Substitutions in a nanobody against an Enterococcus BRCT domain-containing protein

The target is a BRCT domain-containing protein from Enterococcus.

Target sequence: MNFFVWLLNQSFLMFIRLVQNRGDFYVRKEREFVVFTGSLSSMTRKRAQALVTGVGWNVQHAVTKQTTLLVVGYRQTKLTDPLDQSRKKLTALALKCEGQKLQLISEKEFLLKIKESIDQLYQNVI

Starting nanobody, numbered sequentially along the chain: QVQLQESGGGLVQAGGSLRLSCAASGSTSSIRPMGWYRQAPGKEREFVAGIGSRGGTVYADSVKGRFTISRDNAKNTVYLQMNSLKPEDTAVYYCAVPLLRITGGTIILSPSGIYWGQGTQVTVSS

Modelled complex:
Amino acid sequence: MNFFVWLLNQSFLMFIRLVQNRGDFYVRKEREFVVFTGSLSSMTRKRAQALVTGVGWNVQHAVTKQTTLLVVGYRQTKLTDPLDQSRKKLTALALKCEGQKLQLISEKEFLLKIKESIDQLYQNVI
Amino acid sequence: QVQLQESGGGLVQAGGSLRLSCAASGSTSSIRPMGWYRQAPGKEREFVAGIGSRGGTVYADSVKGRFTISRDNAKNTVYLQMNSLKPEDTAVYYCAVPLLRITGGTIILSPSGIYWGQGTQVTVSS
């Protein structure tokens, strides 16, 4: 192999690695898998789920091994299954103890994460 | 069936320390996630600390830096070391084992729910 050809190959491999890291970095940081439990004071469940989808995240209706966020709202006495909120919280805590990258967050923390995602989109406008 | 026996509660002055133990017995031979919860008079039961089967730990914000959860797998026992105790830590402390089930990719708490201990009283005087 010619020395100049070897150098060009090394430069090309470095470039591919830089492009992959940037693309991989942006894609990874924008994806959350979100489960809601309890009620939100600022909006309906449907509207909150629409925000999740709108910022490019995924809505889940039950906790899975992919779940990254559990949004914990307030407890309503009129819920048909009041134990459902407690069960989702306990499941999420157990998975977090097992090493799953899962956060239990408040409604305010959820809205802050949505705002931060929108701020990133704003900064990326050409 | 899993049976949980807590010990180590008592009366202690503010700034003092206590070590709670939770010994698990029964038909389980597997190492499972375990946690400590507490309930003060007139309040709902709240999460304190959890430890995973591989030793990962999670703490409530109110106890971080003061409480340490650990386990001895040979004795099938989980410990909660409580330092710098405050009057607001006064509660009945419960050991718990959540029973998780996987159904169609979803992770749920089993209908059998959670194995709870009987609780141990911790009273912190000023």

All structures and binding outcomes here are computational predictions, and none has been measured.

The nanobody's I107, in CDR3, shares a backbone hydrogen bond with target V63 and rests against target T64, K65, T91 and L95. What does I107V do?

Result: Predicted affinity is higher, and this candidate becomes the baseline, the design on which further substitutions are made. Valine keeps the same contacts, so they do not explain the gain; the shorter side chain may simply fit more easily.

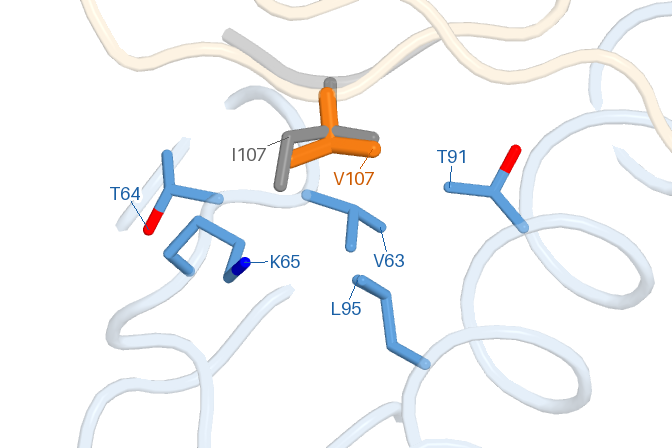
I107V beside target V63, T64, K65, T91 and L95, with the old side chain gray, the new one orange and target residues blue. Dashes in these pictures mark polar contacts in a single prediction; the text follows the consensus of the predictions, so the two can differ.

In CDR2, G52 grazes target C97 and E98. How does G52R fare?

Result: Predicted affinity falls sharply, and the baseline stands. No reliable binding pose emerges. Glycine has no side chain, and there is probably too little room here for arginine.

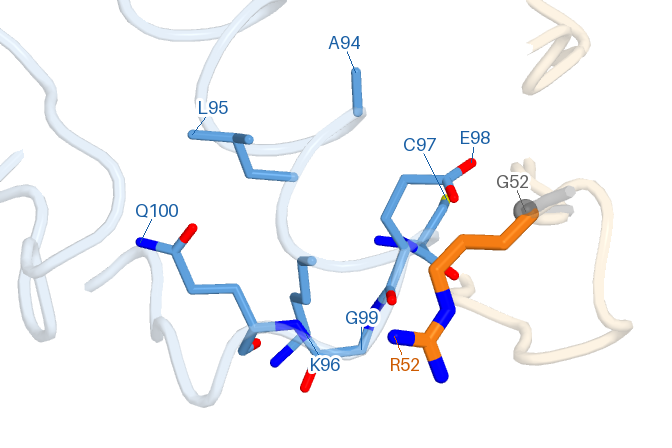
G52R overlaid on the baseline pose, with target residues A94 through Q100.

V58, also in CDR2, lies against K96 and C97 on a target helix. What follows from V58F?

Result: The substitution is predicted to destabilize the complex severely and is dropped. The nanobody's placement becomes uncertain, perhaps because the aromatic ring overfills the space valine occupies.

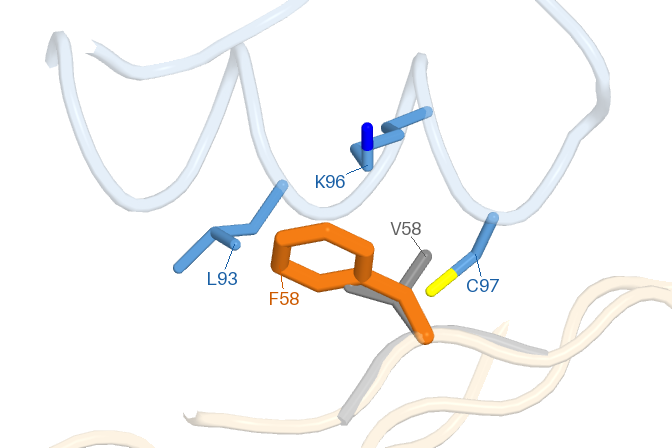
V58F overlaid on the baseline pose, with target L93, K96 and C97.

R54 in CDR2 hydrogen-bonds to the backbone of target E98. What is the effect of R54W?

Result: It is expected to hurt badly, so arginine stays. The candidate has no dependable pose. Rigid tryptophan probably cannot reproduce a bond made by a long, flexible donor.

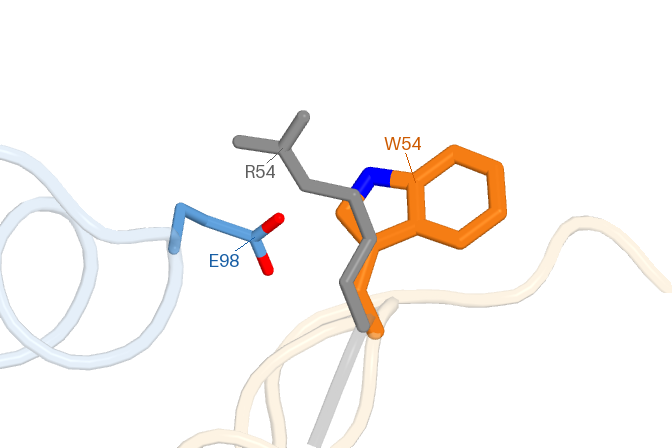
R54W with target E98.

I108 in CDR3 only brushes target T91. What happens with I108V?

Result: Predicted affinity is about the same, and the baseline is retained. Valine makes no consistent target contact, suggesting that isoleucine's extra carbon contributes little.

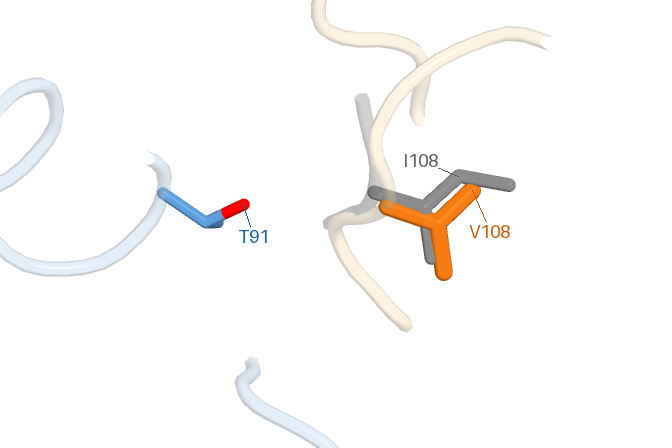
I108V with target T91.

Its CDR3 neighbor L109 leans on target R87 and L90. What about L109F?

Result: The predicted effect is negative, and leucine remains. Phenylalanine loses those contacts and merely skims target T91. The broad ring probably cannot settle where an aliphatic side chain does.

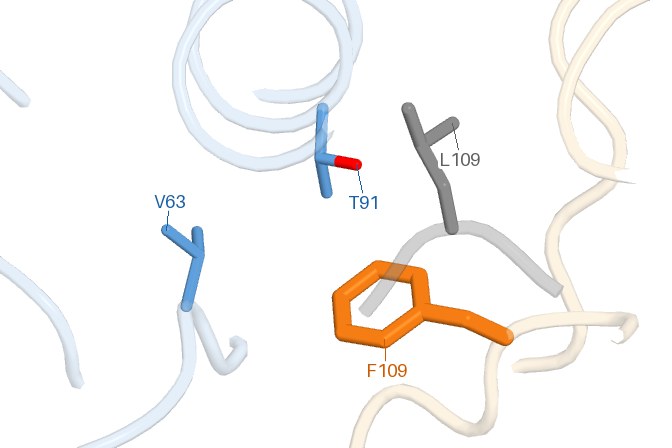
L109F with target V63 and T91, the old binder overlaid on the new pose.

The nanobody's V58 meets target K96 and C97. How does V58T compare?

Result: Predicted affinity is much lower, and the candidate is set aside. No trustworthy pose is found. Threonine has nearly valine's shape but swaps a methyl for a hydroxyl, so this spot appears to need nonpolar character as well as modest size.

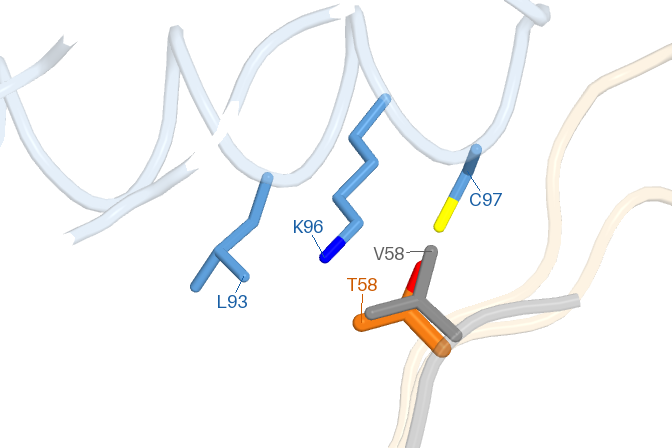
V58T with target L93, K96 and C97.

P98 in the nanobody's CDR3 sits against target A94. What does P98A do?

Result: The predicted effect is neutral, and proline stays. Alanine makes only faint contact with A94, which suggests that neither the fuller contact nor proline's rigidity is essential.

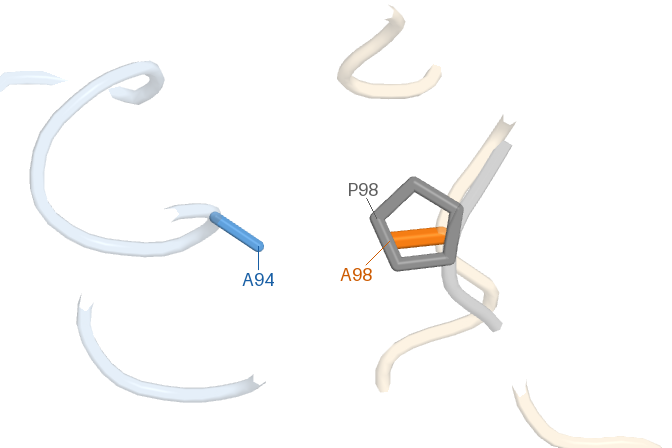
P98A with target A94.

S53 in CDR2 hydrogen-bonds to target E98 through both backbone and side chain. What comes of S53R?

Result: Predicted affinity falls, so serine is kept. Arginine preserves the backbone bond, lies along E98 and forms a salt bridge with it. That pairing may not repay the loss of serine's short hydrogen bond and the cost of immobilizing a long side chain.

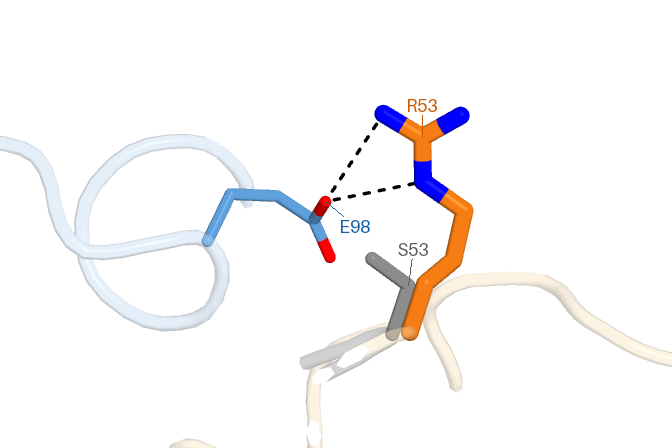
S53R with target E98.

In CDR1, P33 touches target E98. How does P33V turn out?

Result: It is predicted to stabilize the complex and joins V107 in the baseline. Valine reaches target A94 and C97 as well as E98. Its branched, nonpolar side chain likely covers this face of the helix more fully.

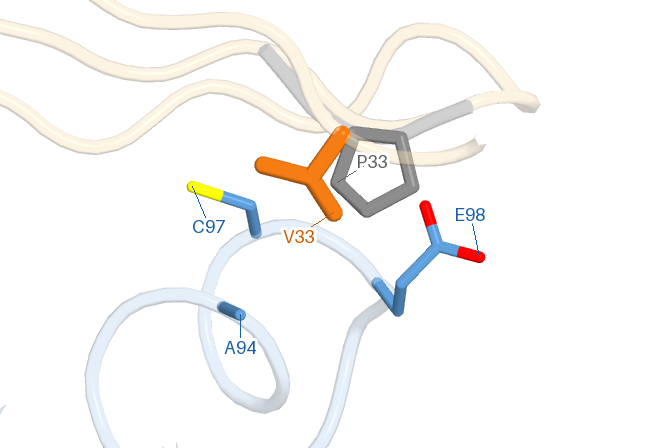
P33V with target A94, C97 and E98.

What if the nanobody's V58, resting on target K96 and C97, is changed by V58P?

Result: Predicted affinity is lower, and valine stays. Proline keeps those contacts, while nanobody R32 gains contact with target E98 and nanobody G52 a backbone hydrogen bond with target C97. The contacts do not account for the loss. Being small and nonpolar may preserve the pose, while the ring strains the backbone.

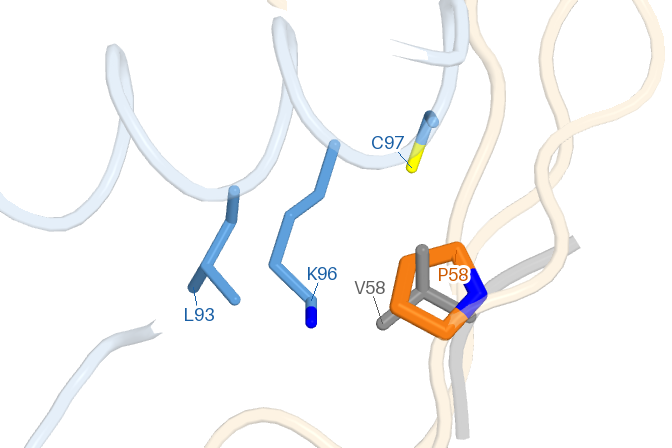
V58P with target L93, K96 and C97.

The nanobody's L109 contacts target R87 and L90. Does L109I change anything?

Result: Predicted affinity holds roughly steady, and the baseline is unchanged. Isoleucine keeps L90 but loses R87, and nanobody G105 gains a backbone hydrogen bond with target K65. An aliphatic side chain against L90 seems sufficient, something phenylalanine did not provide.

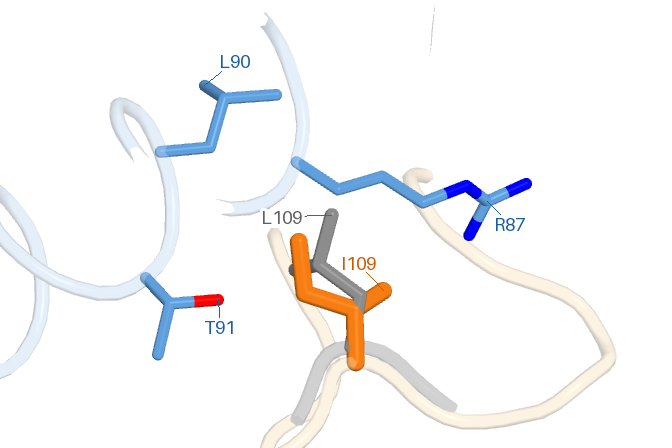
L109I with target R87, L90 and T91.

G105 in CDR3 lightly touches T64 and K65 in a target loop. What does G105D bring?

Result: Predicted affinity rises, and D105 enters the baseline alongside V33 and V107. Aspartate lies against target K65 and Q66, hydrogen-bonds to Q66 and forms a backbone hydrogen bond with K65. Elsewhere, nanobody L100 gains target L95, and nanobody P111 and I114 pick up target R87 as L109 releases it. A short hydrogen-bond acceptor plausibly anchors CDR3 to this polar loop and helps the rest settle.

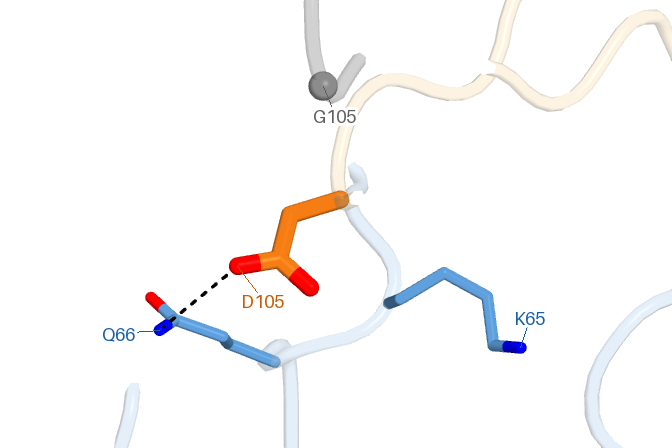
G105D with target K65 and Q66.

The nanobody's V33 covers target A94, C97 and E98. What is the effect of V33I?

Result: The predicted effect is strongly negative, so valine remains. Isoleucine touches the same residues, but nanobody L100 loses target L95, and D105 loses its side-on contact with target K65 and its hydrogen bond to Q66. The extra carbon may wedge the nanobody outward enough to loosen CDR3.

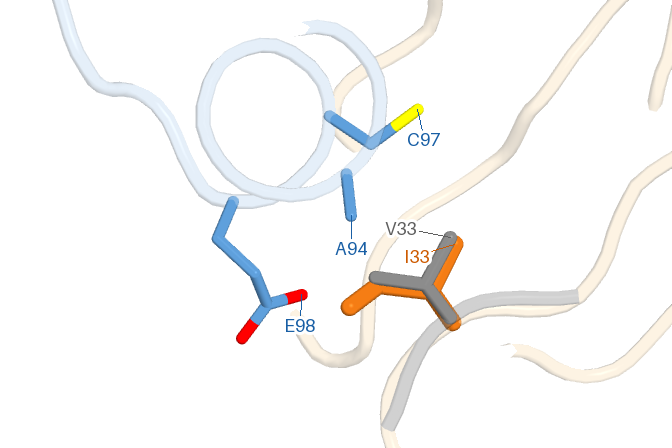
V33I with target A94, C97 and E98.

The nanobody's G52 makes glancing contact with target C97 and E98. How does G52Y fare?

Result: It is predicted to destabilize the complex greatly and is discarded. As with arginine, no credible pose appears. Two chemically different large residues behave alike, which points to a lack of space.

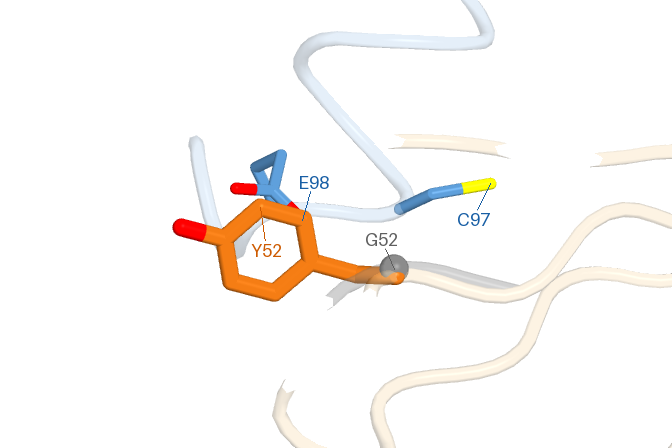
G52Y overlaid on the baseline pose, with target C97 and E98.

S110 in CDR3 just reaches target R87. What follows from S110P?

Result: Predicted affinity scarcely moves, and serine is retained. Proline's contact with R87 is equally marginal. The loop seems to tolerate the ring without profiting from it.

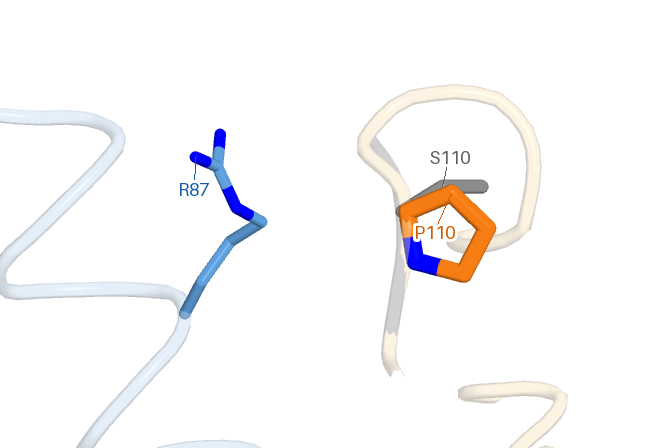
S110P with target R87.

G56 in CDR2 skims target C97. What happens with G56R?

Result: No appreciable change in affinity is predicted, so glycine stays. Arginine hydrogen-bonds to the backbone of target K96 and lies against target C97 and G99, while nanobody W116 gains target L90. There appears to be room here, but the added contacts may only offset the cost of ordering a flexible side chain.

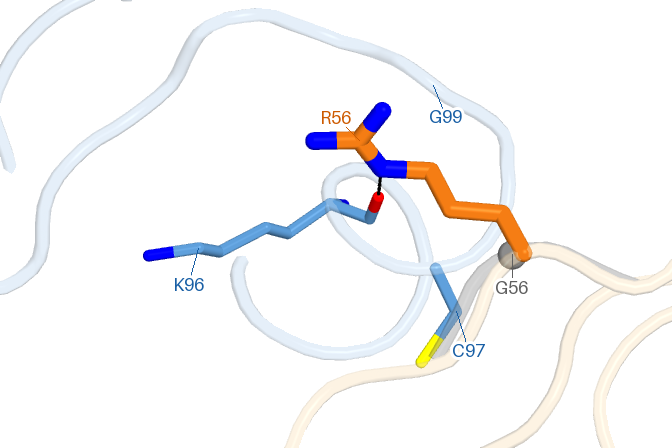
G56R with target K96, C97 and G99.

The nanobody's I108 has no consistent target contact in the current baseline. What does I108Y do?

Result: It is expected to hurt and is not adopted. Tyrosine only brushes target T91. Nanobody V107 regains its backbone bond with target V63, L109 regains target R87, and S110 bonds to R87 through its backbone. However, nanobody L100 loses target L95 and D105 lets go of target Q66. Unlike the smaller valine, the ring probably shifts CDR3 away from more valuable contacts.

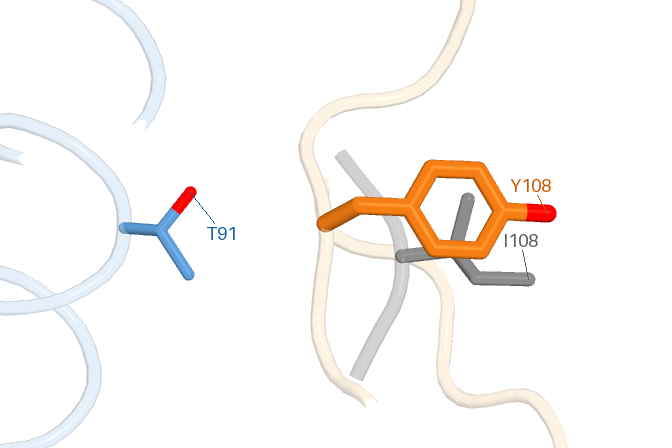
I108Y with target T91.

The best design overall combines P33V, G105D and I107V, and its predicted affinity is much higher than that of the starting nanobody.

Final sequence: QVQLQESGGGLVQAGGSLRLSCAASGSTSSIRVMGWYRQAPGKEREFVAGIGSRGGTVYADSVKGRFTISRDNAKNTVYLQMNSLKPEDTAVYYCAVPLLRITGDTVILSPSGIYWGQGTQVTVSS

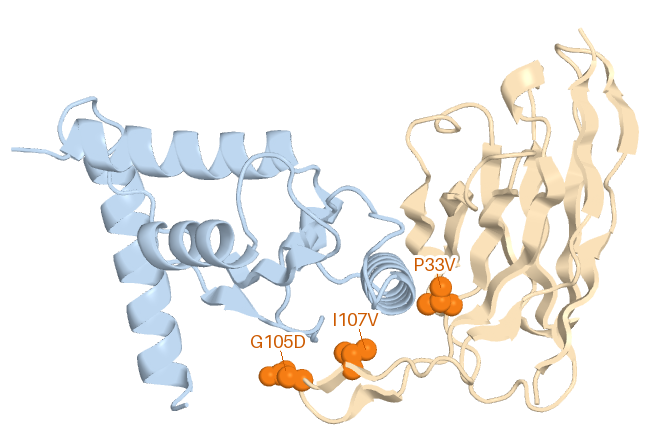
The whole final complex, with the target pale blue, the binder pale orange and side chains that differ from the start as orange spheres.

What does this target want from a binder? Along its helical surface from R87 to E98, the predictions favor closely fitted nonpolar side chains: valine at nanobody position 33 against target A94, C97 and E98, valine at 58 against K96 and C97, and leucine or isoleucine at 109 against L90. Nanobody Y37, F47, L100, P111 and I114 also cover this surface, and E44 forms a salt bridge with target R75, though none of these was varied.

At the target's T64 to Q66 loop, the predictions favor valine at nanobody position 107, which also reaches target T91 and L95, and aspartate at 105 to bond with K65 and Q66. Around target E98, they favor keeping the nanobody's hydrogen-bonding S53 and R54, with glycine at 52.

They disfavor bulk at nanobody position 52, aromatic rings at 54, 58, 108 and 109, threonine or proline at 58, arginine at 53, and even one carbon beyond valine at 33. Close fit appears to matter more to predicted affinity than simply adding contacts.